Client: A loop proline, nestled against the antibody's CDR-H2, marks this site on a CENP-V/GFA domain-containing protein from Betaproteobacteria. The binder is an Fv, with heavy (HC) and light (LC) chains each numbered sequentially.

Target: MHQGSCHCGAVRLRLPSTPTVATKCNCSLCRRIGGPWVYFELGTVEFEGHPEHTVAYVQGDRTLSTIHCRTCGCVTHWEPLPPTPGTRHGVNLGNFDPALIASVRVRRFDGAETWTFLDE

Starting Fv: VH: QVQLVQSGAEVKKPGSSVKVSCKASGYFFTSGNMNWVRQAPGQGLEYLGIIIILYGSTNYNEKFKGRVTITADKSTSTAYMELSSLRSEDTAVYYCARLFTTVSDDPGGIQVWGQGTMVTVSS VL: DVVMTQSPLSLPVTLGQPASISCRSSQSLLNDYDEQTLYWFQQRPGQSPRRLIYQASNRDSGVPDRFSGSGSGTDFTLKISRVEAEDVGVYYCMQSTEGLITFGQGTKLEIK

Co-folded model of the target and the binder:
């Protein structure tokens, strides 16, 4: 089981499985966060310190919130609005061991313009 | 060790309600899910619904919508399933289960079932 | 509503012989992440169900390698290469497309 955390350790995550593909989005918000994202079904990623030590950021069409540690500011994941069973959320792999990040195939997503995956 | 421990067997009259509890230990209950499945005597498995604990959001099998309510108490790490307007065909063993529907490479913590709660509906 | 159909419903097998169980869904179980949302469960007499196979073909840890799953889309198969006495029980396929779960009817495996 893969474990990660924000930089200060107040928010910790455990993935339910080993991701094989991650998404790098180039939109204004994702570019600043860094990514890449891996997606899991709601209720499968284990969290410590969320929601107690996290802050939600909502913008744009308000269909999701990004979640960051209130102490160190690291974005740990995003959540859909509304958080309906059967939907997925994105986990920021930047909070995990670099070996995990190196082992996944990264797909590039053009969130800034076309809302399509770029050729890979 | 992940465990799901359910409340004891119940005998109910038609038209009444039953509330089965499922106490979880050994993992972060608040960020997880809880599924409810039943099995009538001699029959197969039948899905009732799910709760995503963190949000309290639920999804129910349409067959039971309007009669089933799934809730959770984060402070006691306990999920509940309540079935109302009971009929004789609701006689079954009711299970809570932590079911992951995505891939996991750590199977020890992924599929956990409660021991089951027998609910008998008879006049 | 996704309908899951298992075949056969009763499967008597001689010890040491192979067994094969079919599961067909009313719609494709391939999700947007290129994953087959099809699972196989075993329920031994008097026990809670146990997952054997996830995403059509992957064995859970601790599941003997005589169990294998295959298939895609709407047609899936569970195979046991050599049936042992401990394999007696009921086998269910399960789908989890779009957050609602449906089970097949079950296949009762028994020793001749």
């Amino acid at each position: 089981m893969h474990q990660g955390s924000c930089h200060c350790g107040a928010v910790r995550l455990r993935l339910p499985s080993t991701p094989t593909v991650a998404t790098k989005c180039n939109c204004s918000l994702c570019r600043r966060i860094g990514g890449p994202w891996v997606y899991f079904e709601l209720g499968t990623v284990e969290f410590e310190g969320h929601p107690e030590h996290t802050v939600a950021y909502v913008q744009g069409d308000r269909t999701l919130s990004t979640i960051h540690c209130r102490t160190c500011g690291c974005v740990t994941h995003w959540e859909p609005l509304p958080p309906t069973p059967g939907t997925r959320h994105g986990v920021n792999l930047g909070n995990f061991d670099p070996a995990l990040i190196a082992s996944v195939r990264v797909r590039r997503f053009d969130g800034a313009e076309t809302w399509t995956f770029l050729d890979e | 060790q992940v465990q799901l421990v359910q409340s004891g067997a119940e005998v109910k009259k038609p038209g009444s309600s039953v509330k089965v509890s499922c106490k979880a230990s050994g993992y972060f209950f608040t960020s997880g899910n809880m599924n409810w499945v039943r099995q009538a005597p001699g029959q197969g498995l039948e899905y009732l619904g799910i709760i995503i604990i963190l949000y309290g959001s639920t999804n129910y099998n349409e067959k039971f919508k309007g009669r089933v309510t799934i809730t959770a108490d984060k402070s006691t790490s306990t999920a509940y399933m309540e079935l109302s307007s009971l009929r004789s065909e609701d006689t079954a063993v009711y299970y809570c289960a932590r079911l992951f529907t995505t891939v996991s490479d750590d199977p020890g913590g992924i599929q956990v079932w409660g021991q089951g709660t027998m609910v008998t509906v008879s006049s | 509503d996704v309908v899951m159909t298992q075949s056969p419903l009763s499967l008597p097998v001689t010890l040491g012989q192979p067994a094969s169980i079919s599961c067909r869904s009313s719609q494709s179980l391939l999700n947007d992440y290129d994953e087959q949302t099809l699972y196989w469960f075993q329920q031994r007499p008097g026990q809670s169900p146990r997952r054997l196979i996830y995403q059509a073909s992957n064995r859970d840890s601790g599941v003997p390698d005589r169990f294998s799953g295959s298939g895609s889309g709407t047609d899936f198969t569970l195979k046991i290469s050599r049936v042992e006495a401990e394999d007696v029980g009921v086998y269910y396929c399960m789908q989890s497309t779009e957050g609602l779960i449906t089970f097949g009817q079950g296949t009762k495996l028994e020793i001749k």

Consultant: That is the target's Pro85. Every structure and binding effect here is computed and would need experiments to confirm it. Each trial is compared with the baseline, the best design so far.

Client: Is the variant with HC p.Leu54Pro and p.Phe100Arg worse at binding than the start?

Consultant: Yes, it is predicted to be far worse. HC Leu54 rests on target Pro51, and HC Phe100 on target Thr44. The variant cannot be placed reliably, so its contacts are unknown. Proline may distort the loop, or arginine may suit the surface poorly.

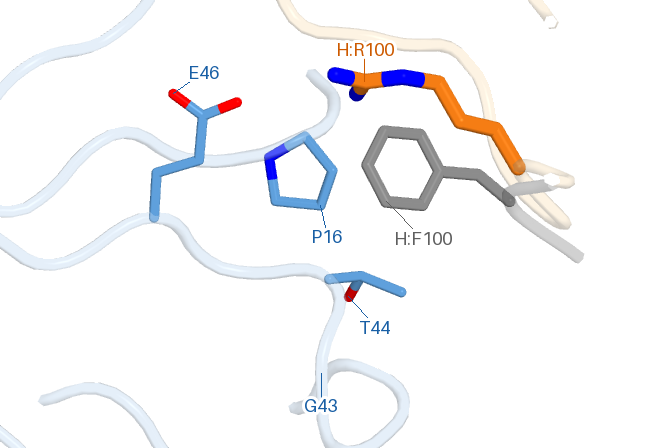
HC p.Phe100Arg, old side chain gray and new orange, with target Pro16, Gly43, Thr44 and Glu46 in blue. Each close-up shows one of several predicted models, with close polar atoms joined by dashes; only those that persist from model to model count as bonds in the text.

Client: Would LC p.Ile101Arg hurt how the binder sticks?

Consultant: No, it is predicted to help. The isoleucine has no lasting contact, whereas arginine forms a salt bridge with target Glu41. Its length and positive charge probably suit that acid. This becomes the baseline.

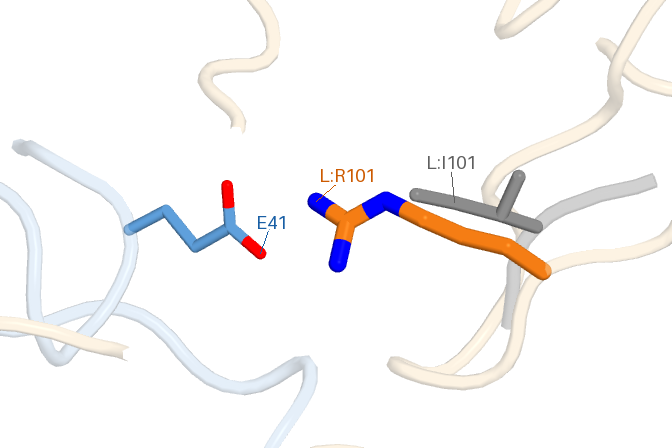
LC p.Ile101Arg with target Glu41.

Client: Could HC p.Phe28Ile cost some grip?

Consultant: Yes, the modelled grip loosens. Phenylalanine lies across target Arg14, Glu46 and Glu48, while the smaller isoleucine reaches only Glu46. HC Ser31 also loses its hydrogen bonds to the backbone of target Val45 and Phe47. New bonds elsewhere apparently fail to compensate.

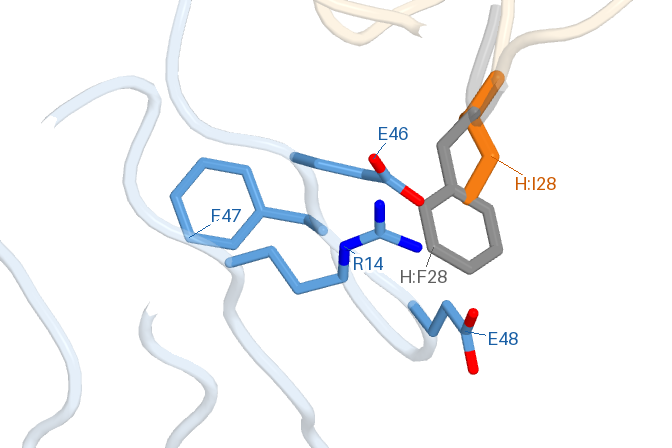
HC p.Phe28Ile with target Arg14, Glu46, Phe47 and Glu48.

Client: Imagine the baseline with only HC p.Thr101Tyr added. How does its affinity compare?

Consultant: Predicted affinity is lower. Threonine hydrogen-bonds to target Glu41, but tyrosine leans on target Glu46 instead. HC Phe100 also comes away from target Pro16 and Thr44, suggesting that the bulky ring displaces CDR-H3.

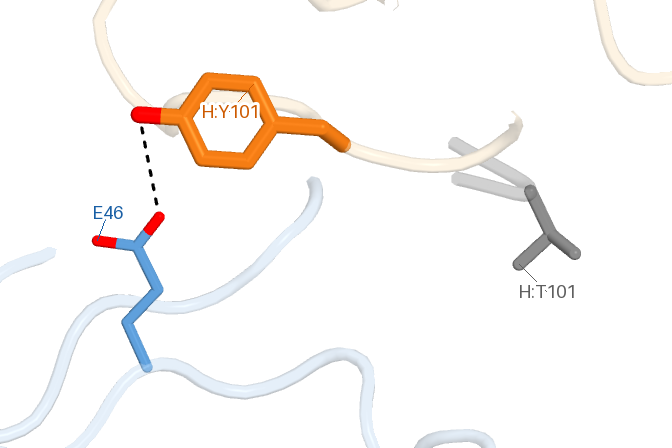
HC p.Thr101Tyr with target Glu46, the old binder laid onto the new pose.

Client: Is binding impaired by HC p.Thr30Ser with p.Tyr55Phe?

Consultant: Not at all; predicted binding is enhanced. HC position 30 has no stable contact either way. HC Phe55 keeps the tyrosine's packing against target Leu42, Glu79 and Pro83 but gives up the hydrogen bond to Glu79. Elsewhere, HC Asn33 and Ser104 gain bonds to the target backbone at Gly43 and Pro16 respectively, and HC Leu54 meets target His50. The loops may settle better, though neither change can be credited alone. Both are carried forward.

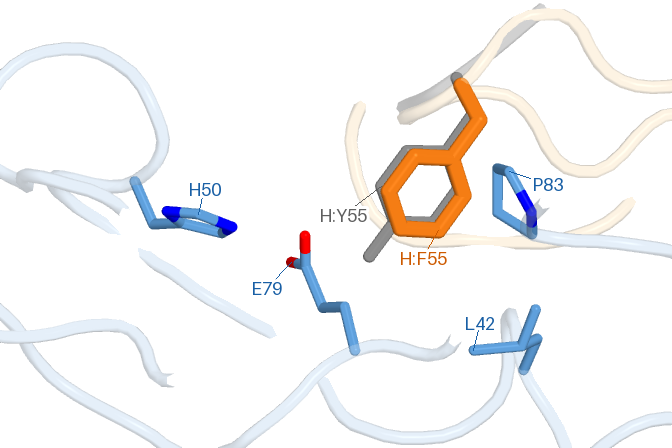
HC p.Tyr55Phe with target Leu42, His50, Glu79 and Pro83.

Client: Is the variant with LC p.Glu98Trp and p.Arg101Tyr a worse binder?

Consultant: Yes, far worse in the prediction. LC Glu98 only grazes target Pro85 and Gly86, and tryptophan finds no steady partner. LC Tyr101 replaces the salt bridge to target Glu41 with a hydrogen bond. Losing the charge pair is a plausible cause, but the tryptophan may contribute.

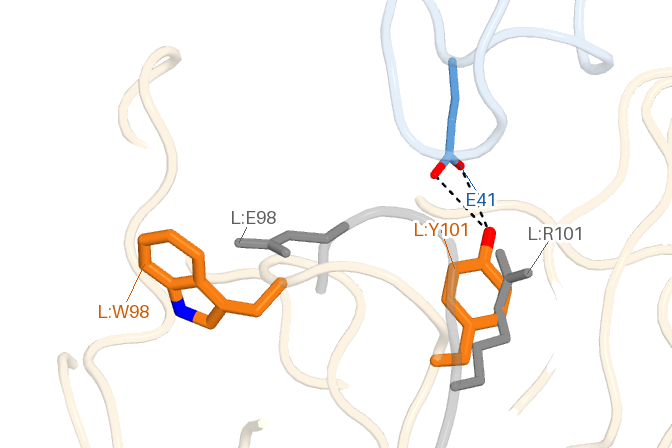
LC p.Arg101Tyr and p.Glu98Trp with target Glu41.

Client: Would HC p.Phe55Tyr with p.Phe100Ile hurt binding?

Consultant: Yes, it is predicted to hurt. Tyrosine regains its bond to target Glu79, while HC Asn33 loses one to target Gly43. HC Ile100 keeps target Thr44 but misses Pro16, which the larger ring reaches. Either change could be responsible.

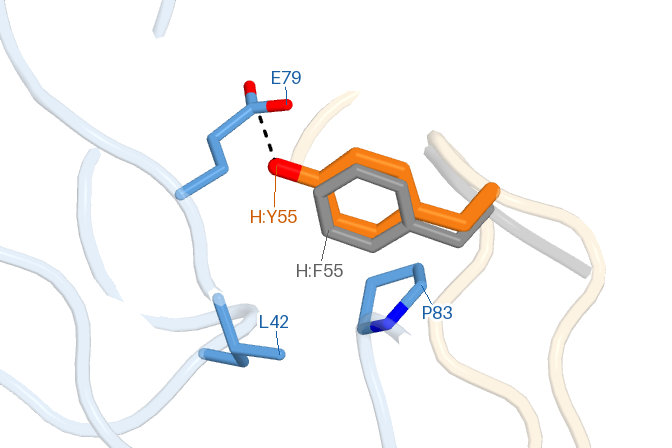
HC p.Phe55Tyr with target Leu42, Glu79 and Pro83.

Client: Could HC p.Ser57His with p.Thr102Arg weaken the grip?

Consultant: Yes, the computed grip loosens greatly. HC Ser57 hydrogen-bonds to the backbone of target Pro83, and HC Thr102 skims target Ser17. No trustworthy arrangement emerges for the variant, so crowding by the larger side chains is only a guess.

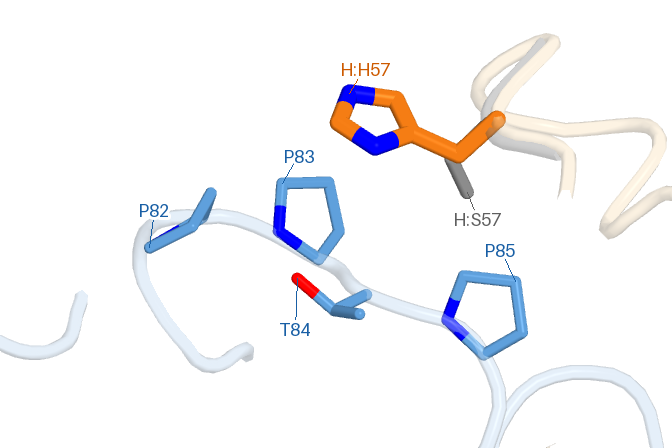
HC p.Ser57His with target Pro82, Pro83, Thr84 and Pro85.

Client: Suppose the only differences are HC p.Leu54Tyr and p.Thr58Leu. What happens to affinity?

Consultant: It is expected to fall. Tyrosine keeps the leucine's packing on target His50 and Pro51 and adds a hydrogen bond to His50. HC position 58 just brushes target Pro85 either way. These contacts do not explain the decline.

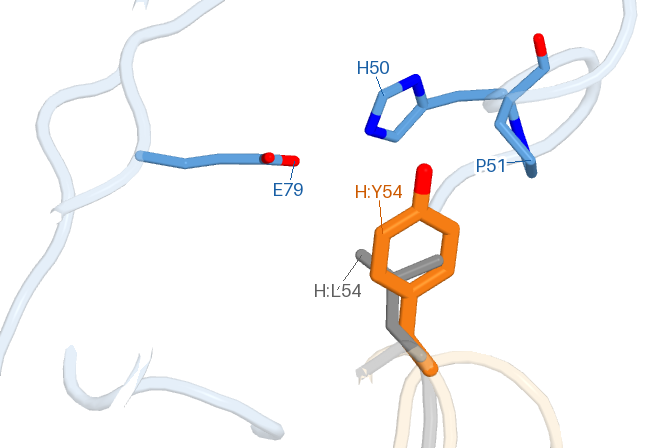
HC p.Leu54Tyr with target His50, Pro51 and Glu79.

Client: Is binding impaired by HC p.Ser57Thr?

Consultant: No, predicted binding is preserved. Threonine retains a hydroxyl and the bond to target Pro83's backbone. It also sits against target Pro83 and Pro85, without evident benefit. The baseline keeps serine.

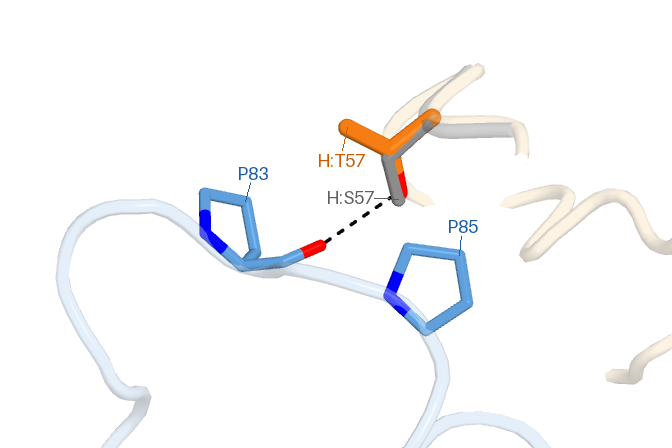
HC p.Ser57Thr with target Pro83 and Pro85.

Client: Is the variant with HC p.Phe55Leu and LC p.Tyr33Phe worse at binding?

Consultant: Yes, it is modelled as much worse. Leucine holds target Leu42 and Pro83 but loses Glu79. HC Asn33 drops a bond to target Gly43, and HC Leu54 leaves target Pro51. LC Phe33 stays on target Arg88 and adds Tyr39. This suggests that a ring fills HC position 55 better, though the changes are not separated.

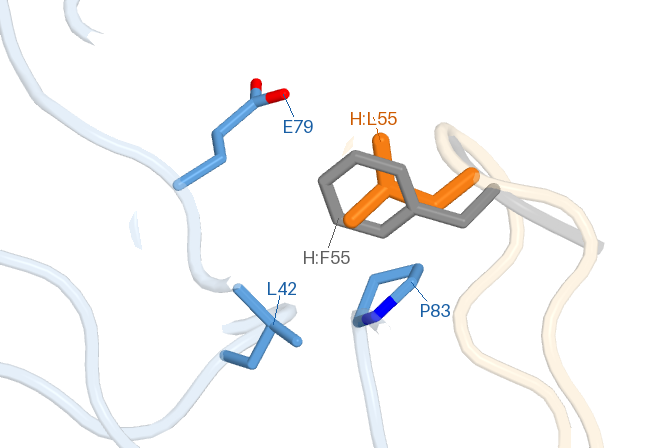
HC p.Phe55Leu with target Leu42, Glu79 and Pro83.

Client: Would HC p.Phe28Ile with p.Val103Pro hurt how it sticks?

Consultant: No, the pair is actually predicted to help, and both join the baseline. Here phenylalanine and isoleucine alike touch target Glu46 and Glu48. Proline, like valine, hardly meets target Pro16 and Ser17, and HC Ser104 loses its bond to Pro16, so the contacts leave the gain unexplained. Proline might stiffen CDR-H3. Isoleucine alone is unfavorable on an earlier baseline, so its effect may depend on context.

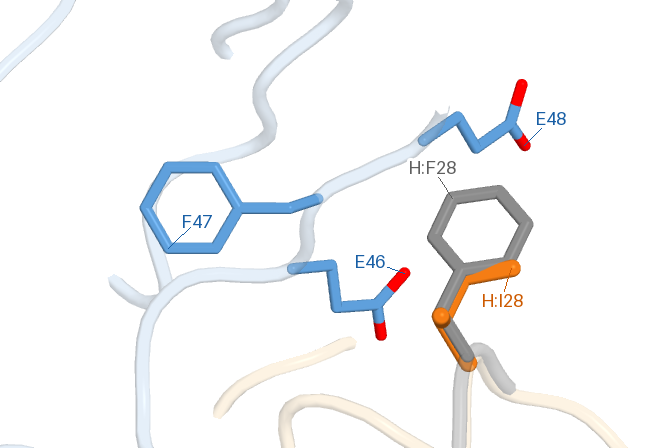
HC p.Phe28Ile with target Glu46, Phe47 and Glu48.

Client: Could HC p.Ser31Met with p.Pro107Tyr cost some grip?

Consultant: Yes, the predicted grip loosens sharply. Methionine still touches target Glu46 and Phe47 but lacks the serine's bonds to the Val45 and Phe47 backbone. HC Asn33 also loses part of its hold on target Gly43. HC position 107 trades a faint contact with target Arg14 for packing on Met1. The missing hydroxyl is a likely cause, though not an isolated one.

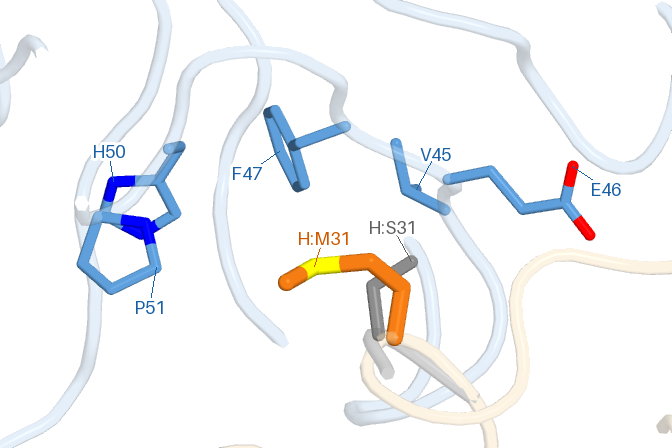
HC p.Ser31Met with target Val45, Glu46, Phe47, His50 and Pro51.

Client: Imagine HC p.Ser31Trp alone. How does affinity compare?

Consultant: Predicted affinity is far lower. Tryptophan lies against target Thr44, Val45 and Glu46 and bonds to Thr44's backbone, but the serine's bonds vanish and HC Asn33 lets go of target Gly43. The large ring probably pushes CDR-H1 off the target backbone.

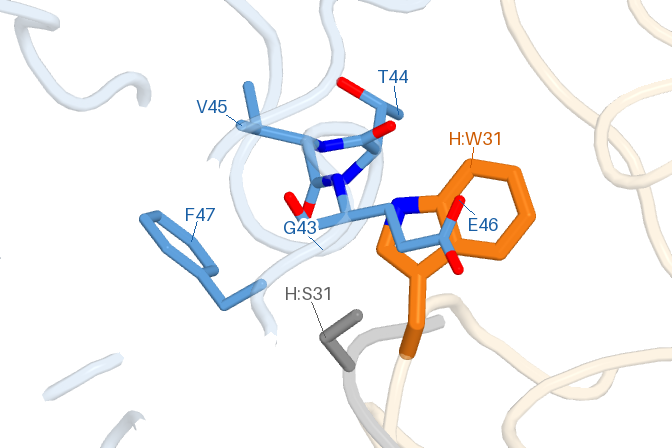
HC p.Ser31Trp with target Gly43, Thr44, Val45, Glu46 and Phe47.

Client: Which design comes out best overall?

Consultant: The one carrying LC p.Ile101Arg with HC p.Phe28Ile, p.Thr30Ser, p.Tyr55Phe and p.Val103Pro. It is predicted to bind far better than the start, and its interface is modelled with confidence.

Final Fv: VH: QVQLVQSGAEVKKPGSSVKVSCKASGYIFSSGNMNWVRQAPGQGLEYLGIIIILFGSTNYNEKFKGRVTITADKSTSTAYMELSSLRSEDTAVYYCARLFTTPSDDPGGIQVWGQGTMVTVSS VL: DVVMTQSPLSLPVTLGQPASISCRSSQSLLNDYDEQTLYWFQQRPGQSPRRLIYQASNRDSGVPDRFSGSGSGTDFTLKISRVEAEDVGVYYCMQSTEGLRTFGQGTKLEIK

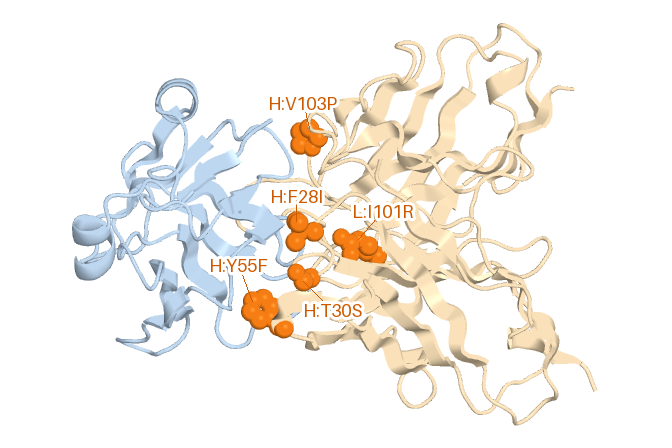
The whole final complex, target pale blue and binder pale orange, with side chains that differ from the start as orange spheres.

Client: So what does this target want from a binder?

Consultant: The predictions favor complementary charges, most clearly LC Arg101 against target Glu41. The final model also pairs HC Arg98, HC Asp106 and LC Glu35 with target Glu46, Arg14 and Arg88 respectively, though no trial tests those.

They favor small polar side chains close to the target: HC Ser31 and Asn33 along its Gly43 to Phe47 backbone, threonine at HC 101, and serine or threonine at HC 57 beside target Pro83 and Pro85. Hydrophobic packing comes from HC Leu54, Phe55 and Phe100, a preference inferred only from paired changes, and from the untested HC Ile50 and Ile52.

They argue against bulk at HC 31 or HC 101, giving up the charge at LC 101, and assuming that an extra hydrogen bond makes a better design.